Mutating a minibinder against CmpR

The target is the HTH-type transcriptional activator CmpR from Gammaproteobacteria.

Target sequence: MKEINQKRLAYFYEAVALGTIRAAADKLDVAPSAVSRQIAQLEEELACILIERHRKGVRTTEAGKLLLHYYRESISNEEVCLSELQALRGLKSGHIALAIGEGFIGDIMSIALPQFQALYPDITLSLHIAGSNELIRRVQEDEAHIGVLFHPPHNQKLRSHEISSHPLCAIVPPSHPLVHLNRPIELEEILPYPIALQEAEFGVRQLIAVAEFKHRVRLSPSITVNSFSLLKEYVRSNMGITILPEFVVRRELEDGHVISLPIIDPILCSGEVHLVTRLGRQLTEAPLALLKHLQAWIRDFHL

Starting binder sequence: DLRFRVEAMDDDGDGLFTLEDDGNQYEFFVSGDQVRFLTNYDAEDRDELRDLFANFYRRFRRYIRRRRR

Predicted structure:
């Protein structure tokens, strides 16, 4: 039994992760035959079949699953070791990748991150903004250490460290007819008015779709967008309404550019923010410090 | 005393379900392989509720498969 060749293991990992030899070759900037050779040599060295080739690509074997787990754990352990070596010198440094929904940007950039960076000035951050499915994927595949999600589906591969309640509300221009009701509104009272909503991959839109399912209604947005900023501009331009948690429009509420109206609907009121990591991942000191900081921020993060 | 109710379901298999346990009601939405919890509850209760729902949902899916034969 020989040692595990880490370079060959990376080739195997990419082929399985991307689903084809050709995709892995493109990412690694090598010929497809080079990827195949590295995997074949790894299989020979370990006396195991690690991939099965099919008409549409490759799949991993049970032996291959063991090596993928080992590879991920090896990378995680290296990160921990490097962090501990830096701690011996008294340095608080490192890099944190955060996968976060666009709706959280206002509060995270004005409160949570400035406080964190004041405490840890040598830690660098990268923030990735996307729809819910891509954010979940990045956390699950260790491309991000931490995720901040709105009302994700239950996922056995993720651990929720903090959950906070954030009902969806109607966000309307101050001149909108619904403002004069001076009461919480029913979902059906929104139907006569122009509305903008996000695309289906966004957590807010997915929760709205559940309410549409239960009430057997369709909101029929006149504009569908992939950005919270565009929803804010739609409402501020007096084109119609949208449906969002209040934290998304906190500045606009404070400035009086929009009005928030509560919606009487248990499904829309069930909205939650989740702080997540991949289940079983060992976090180094830097991501762990940010996780604790964000837990406190989300716990205190109310309407 | 546990009760499982189907509140709504469409032809595509999307569905809204309720578990009732000693007067408490817990709502779930299922679409494809995804389950969303629609009742705000403490994190400690989620694993138990997930296991209870999974057991009832599995039995429900077997029942539907038999009737489609």
């Amino acid at each position: 039994m020989k040692e595990i060749n880490q370079k060959r293991l990376a080739y195997f990992y990419e082929a399985v992760a991307l689903g084809t030899i050709r995709a892995a070759a493109d990412k690694l900037d090598v010929a497809p035959s080079a990827v195949s050779r590295q995997i074949a040599q790894l299989e020979e060295e370990l006396a195991c079949i690690l991939i099965e080739r099919h008409r549409k690509g490759v799949r991993t074997t049970e032996a291959g699953k063991l090596l993928l787990h080992y590879y991920r754990e090896s990378i995680s352990n290296e990160e921990v070791c490097l962090s501990e070596l830096q701690a011996l010198r008294g340095l608080k440094s490192g890099h944190i990748a955060l996968a976060i929904g666009e709706g959280f940007i206002g509060d995270i950039m004005s409160i949570a991150l400035p406080q964190f960076q004041a405490l840890y000035p040598d830690i660098t951050l990268s923030l990735h903004i996307a729809g819910s499915n891509e954010l979940i994927r990045r956390v699950q595949e260790d491309e991000a250490h931490i995720g901040v999600l709105f009302h994700p589906p239950h996922n056995q591969k993720l651990r929720s460290h903090e959950i906070s309640s954030h009902p969806l509300c109607a966000i309307v221009p101050p001149s909108h007819p619904l403002v004069h009701l001076n009461r919480p509104i029913e979902l059906e009272e929104i139907l006569p008015y122009p509305i903008a909503l996000q695309e289906a991959e966004f957590g807010v839109r997915q929760l709205i779709a559940v309410a549409e399912f239960k009430h057997r209604v369709r909101l029929s947005p006149s504009i569908t967008v992939n950005s919270f900023s565009l929803l804010k501009e739609y409402v501020r331009s007096n084109m119609g309404i949208t449906i969002l948690p209040e934290f998304v429009v906190r500045r606009e509420l404070e400035d009086g550019h929009v009005i928030s109206l509560p919606i009487i609907d248990p499904i829309l009121c069930s909205g939650e923010v989740h702080l997540v990591t991949r289940l079983g991942r060992q976090l180094t000191e830097a991501p762990l410090a940010l996780l604790k900081h964000l837990q406190a921020w989300i716990r205190d993060f109310h309407l | 005393d546990l009760r499982f109710r189907v509140e709504a379901m469409d032809d595509d298999g999307d569905g809204l379900f309720t578990l009732e346990d000693d007067g408490n009601q817990y709502e779930f939405f299922v679409s494809g392989d995804q389950v969303r919890f629609l009742t705000n509850y403490d994190a400690e209760d989620r694993d138990e509720l997930r296991d209870l729902f999974a057991n009832f949902y599995r039995r429900f899916r077997r029942y539907i498969r038999r009737r489609r034969r």

All structures here are computed, and every effect on binding is a prediction drawn from how a model rates the interface, not a measurement.

The first candidate mutates binder phenylalanine 29 to tryptophan and arginine 36 to glutamine. It ranks far worse than the starting design, which remains the reference. Phe29 lies against target Val210 and Phe213, while Arg36 rests on target His151 and Pro153 and hydrogen-bonds to Gln206. The mutant cannot be placed reliably, so crowding at 29 and lost contacts at 36 are only possible causes.

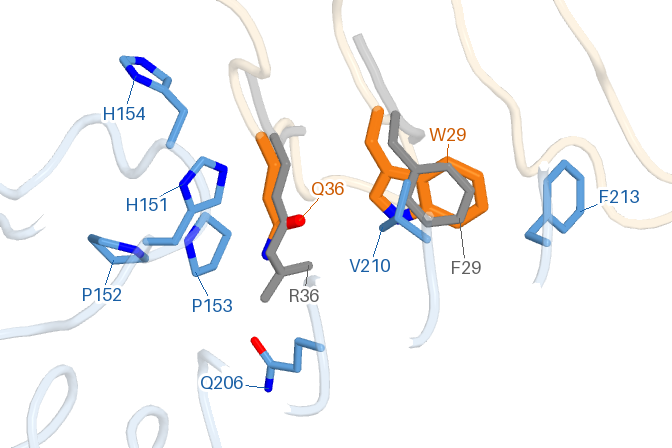
Arginine 36 to glutamine and phenylalanine 29 to tryptophan, with old side chains gray, new ones orange, and target residues, including Gln206 and Phe213, blue. The close-ups each come from a single predicted structure, whose polar contacts are dashed; some don't hold up in repeat predictions, and the text doesn't count them.

Changing valine 35 to tyrosine and arginine 36 to lysine is predicted to weaken binding greatly. In the reference, Val35 forms a backbone-to-backbone hydrogen bond with target His154. No dependable complex emerges, so keeping the positive charge at 36 is not enough alongside the bulkier tyrosine.

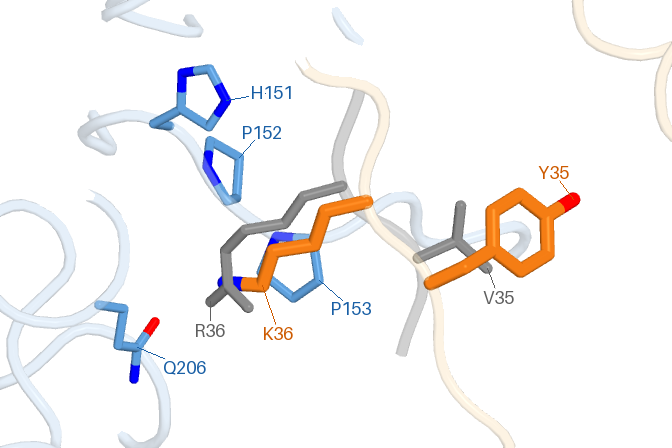
Arginine 36 to lysine and valine 35 to tyrosine, overlaid on the reference pose near target His151, Pro153 and Gln206.

The next candidate combines aspartate 11 to glutamate, arginine 36 to tryptophan and arginine 50 to alanine. It ranks higher and becomes the reference. Trp36 lies against target Pro153 and Gln206, and Ala50 against target His154, though both arginines' hydrogen bonds are gone. Position 11 makes no lasting contact. An aromatic ring against proline may account for the gain, but the mutations are not tested separately.

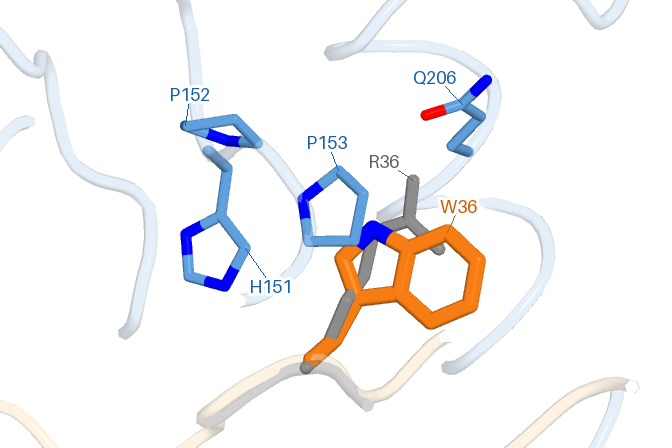
Arginine 36 to tryptophan beside target His151, Pro153 and Gln206.

Together, phenylalanine 37 to leucine, leucine 38 to aspartate and arginine 46 to phenylalanine are predicted to be very harmful, leaving the binder's placement uncertain. In the reference, Phe37 touches target His154, Leu38 meets target Val210 and Ile267, and Arg46 forms a salt bridge with target Glu272. Putting a charge on that hydrophobic patch and removing the salt bridge could both be costly.

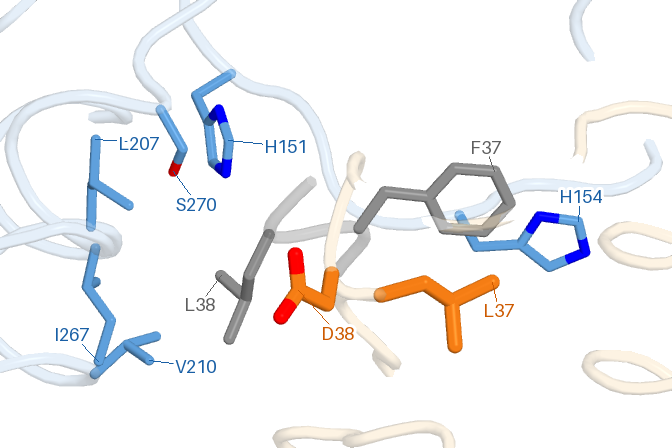
Leucine 38 to aspartate and phenylalanine 37 to leucine near target His154, Val210 and Ile267.

With leucine 16 to methionine and phenylalanine 29 to leucine, the binder ranks far lower. The original strand residues together cover target Val210, Phe213 and Lys214. Both replacements are hydrophobic, yet the model finds no convincing arrangement, which suggests that shape matters here too.

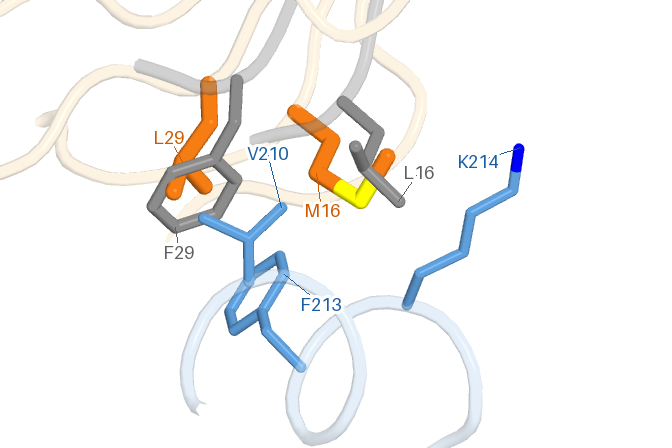
Leucine 16 to methionine and phenylalanine 29 to leucine beside target Val210, Phe213 and Lys214.

In the binder's helix, alanine 43 to leucine, arginine 46 to lysine and alanine 50 to threonine are predicted to be harmless but bring no gain, so the reference stands. Leu43 reaches target Ser160, Glu162 and Ile163, while Lys46 loses the salt bridge and sits near the similarly charged target Arg159. Binder Phe53 picks up target His154 as position 50 lets go. These gains and losses may cancel.

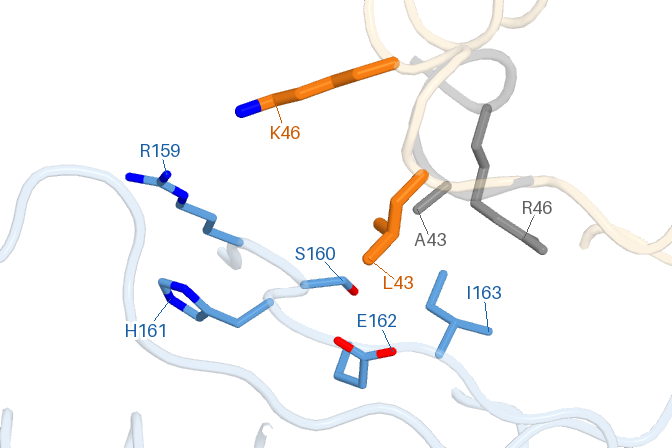
Arginine 46 to lysine and alanine 43 to leucine near target Arg159 through Ile163, with the old binder overlaid on the new pose.

Mutating alanine 8 to glutamine and alanine 54 to arginine is predicted to strengthen binding, and both mutations are kept. Gln8 retains the contact with target Phe213, adds a hydrogen bond to its backbone and reaches target Arg216. Position 54 merely shifts from grazing target Gln156 to grazing His154, so glutamine's longer, polar side chain seems the likelier contributor.

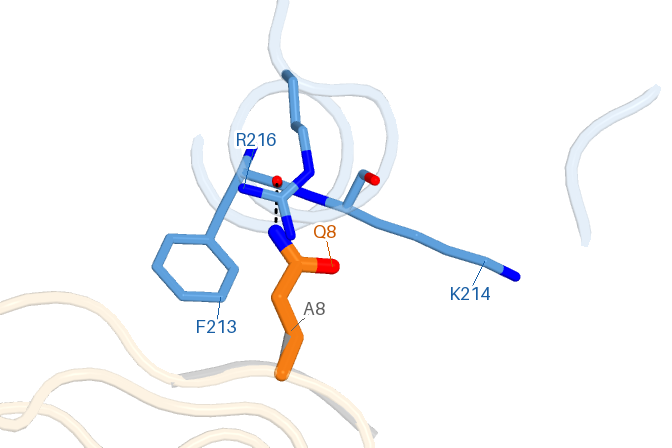
Alanine 8 to glutamine beside target Phe213, Lys214 and Arg216.

A candidate with methionine 9 to alanine and tyrosine 41 to valine is superior by the score and takes over as the reference. Position 9 loses a faint contact with target Phe213, and Val41 only brushes target Ile163 and Glu272. Binder Asp10 and Asp14 also ease away from target Phe213, and Trp36 from target Gln206. The contacts do not explain this gain.

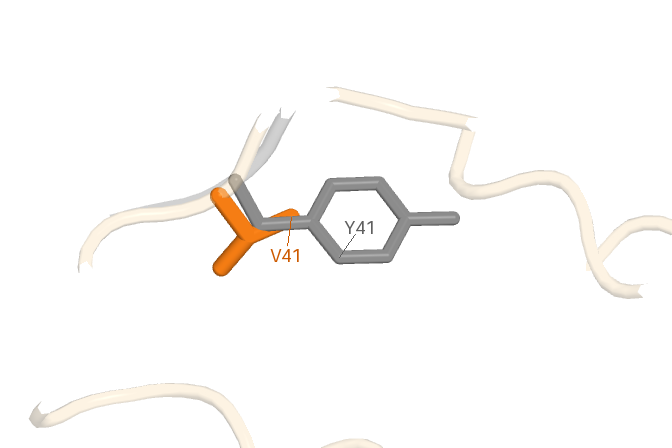
Tyrosine 41 to valine, with no target residue near enough to draw.

Phenylalanine 37 to asparagine, paired with alanine 50 to valine, ranks worse. Asn37 keeps the backbone hydrogen bond to target His151 but no longer rests on target His154, which Val50 still touches. Loss of the aromatic ring against histidine is a plausible cause.

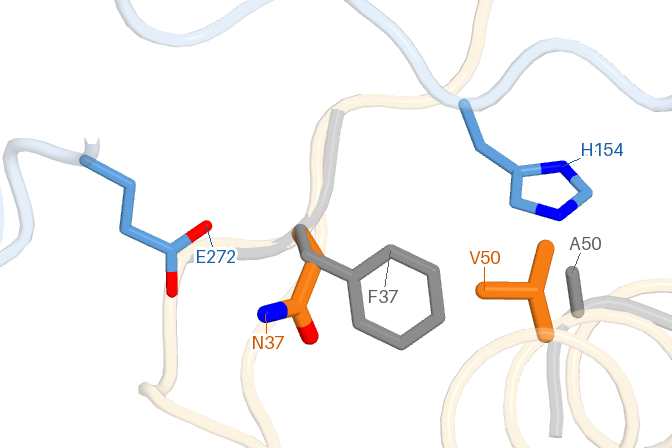
Phenylalanine 37 to asparagine and alanine 50 to valine with target His154 and Glu272.

Changing aspartate 14 to valine and glycine 15 to valine is predicted to do substantial harm. Binder Val14 and Asp10 settle against target Phe213 and Gln8 reaches target Lys214, but Leu16 loses Phe213 and Ala43 loses target Ile163. Two branched residues, one replacing a flexible glycine, may distort the strand and shift the binder.

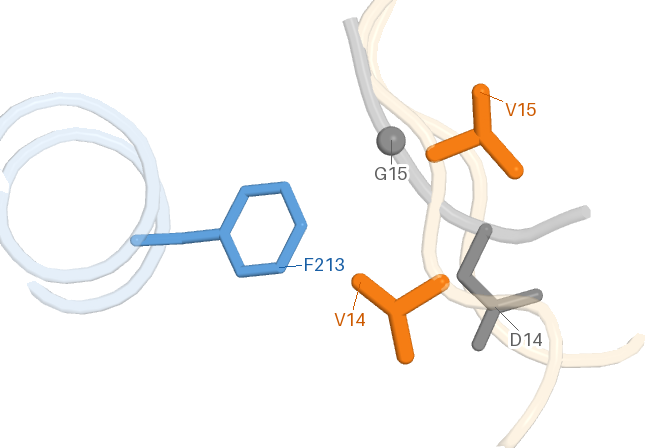
Aspartate 14 to valine and glycine 15 to valine beside target Phe213.

The candidate carrying phenylalanine 4 to leucine, alanine 43 to isoleucine and asparagine 55 to arginine is far inferior by the score. Positions 4 and 55 stay off the target, and Ile43 keeps target Ile163 but loses Ser160. Despite new contacts from binder Trp36, Asn40 and Phe53, target His154 loses its interactions with binder Phe37, Asp47 and Ala50. Altered packing within the binder might have moved the helix.

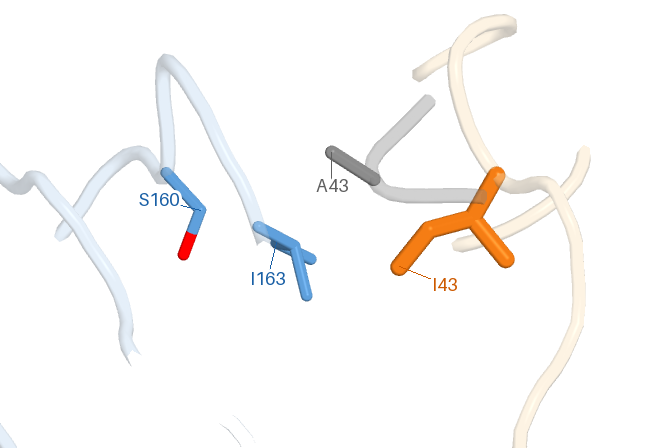
Alanine 43 to isoleucine near target Ser160 and Ile163.

Leucine 16 to lysine plus arginine 46 to glutamate is predicted to weaken binding sharply, and yields no trustworthy complex. Presumably lysine is a poor match for target Phe213 and the positive Lys214, while glutamate turns the attraction to target Glu272 into repulsion.

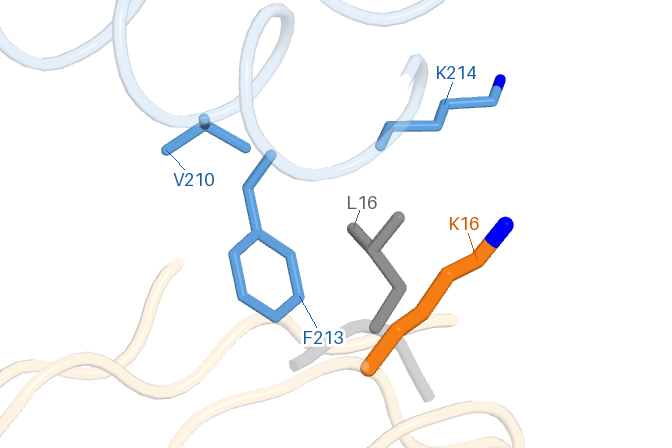
Leucine 16 to lysine beside target Val210, Phe213 and Lys214.

With leucine 16 to alanine and phenylalanine 37 to leucine, the design ranks lower. Ala16 only skims target Phe213 and loses Lys214. Leu37 keeps its backbone bond to target His151 but gives up His154. New contacts from binder Trp36, Asn40 and Arg54 apparently cannot make up for the smaller side chains.

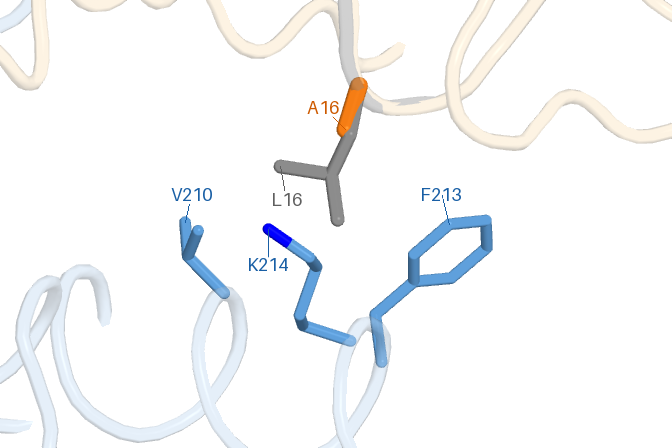
Leucine 16 to alanine beside target Val210, Phe213 and Lys214.

Combining glutamine 8 to tryptophan, leucine 38 to serine and arginine 46 to histidine ranks much worse. The binder has no reliable position, but the mutations would be expected to sacrifice the hydrogen bond to target Phe213, hydrophobic cover for Val210 and Ile267, and the salt bridge with Glu272.

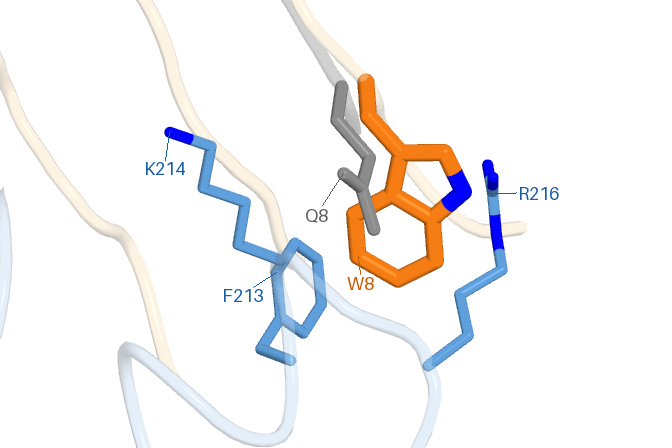
Glutamine 8 to tryptophan, overlaid on the reference pose near target Phe213, Lys214 and Arg216.

Alanine 43 to isoleucine, tyrosine 63 to alanine and isoleucine 64 to tyrosine rank about level with the reference and are not kept. Ile43 extends its contact to target His161 and Glu162, while positions 63 and 64 remain outside the interface. Isoleucine alone therefore seems unlikely to explain the steep fall of the earlier candidate containing it.

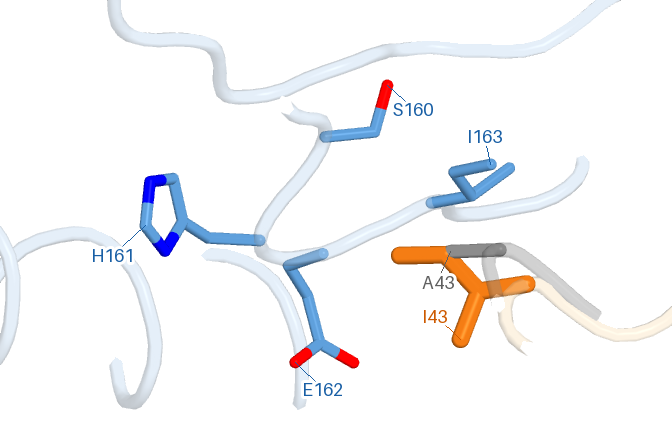
Alanine 43 to isoleucine along target Ser160 through Ile163.

Mutating phenylalanine 37 to threonine and aspartate 47 to histidine is predicted to be harmful. His47 preserves a hydrogen bond to target His154 and adds one to the backbone of target Leu158, and binder Trp36 and Arg46 gain contacts. Thr37, however, no longer lies against His154, again suggesting that the ring is hard to replace.

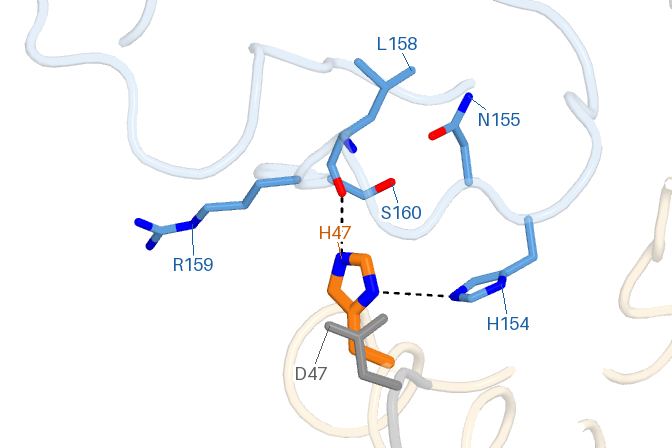
Aspartate 47 to histidine near target His154, Asn155 and Leu158.

The best design carries alanine 8 to glutamine, methionine 9 to alanine, aspartate 11 to glutamate, arginine 36 to tryptophan, tyrosine 41 to valine, arginine 50 to alanine and alanine 54 to arginine. It ranks far higher than the start, and its interface is predicted with confidence.

Final binder sequence: DLRFRVEQADEDGDGLFTLEDDGNQYEFFVSGDQVWFLTNVDAEDRDELADLFRNFYRRFRRYIRRRRR

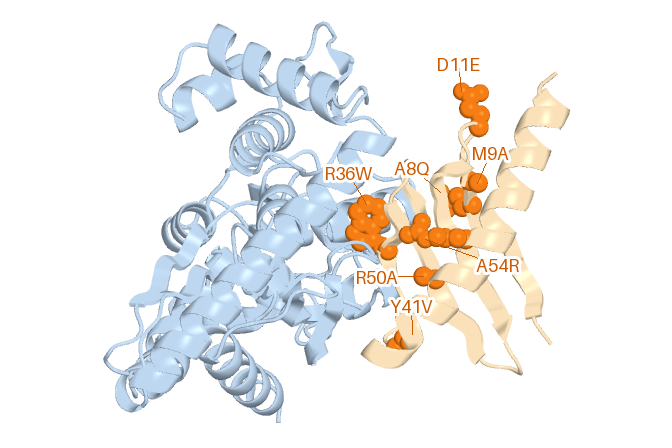
The final complex, with the target pale blue, the binder pale orange and side chains that differ from the start as orange spheres.

The predictions favor a binder that covers target Val210, Phe213 and Ile267 with well-fitted hydrophobic side chains, here Leu16, Phe29 and Leu38, while Gln8 bonds to the backbone of Phe213. Along target His151 to His154, they favor backbone hydrogen bonds from binder positions 35 and 37 and aromatic rings at 36 and 37. The preferred helix has Arg46 opposite target Glu272, a small Ala50 against target His154, and Asp47 and Asp51 bonding to target His154 and Gln156, respectively.

Since every candidate changes several residues, lessons about single positions remain inferences. The predictions argue against charge at binder position 16, polar residues at 38, replacing Phe37, an acidic residue at 46 and paired valines at 14 and 15. Extra contact, as from larger side chains at 43, does not necessarily improve predicted binding.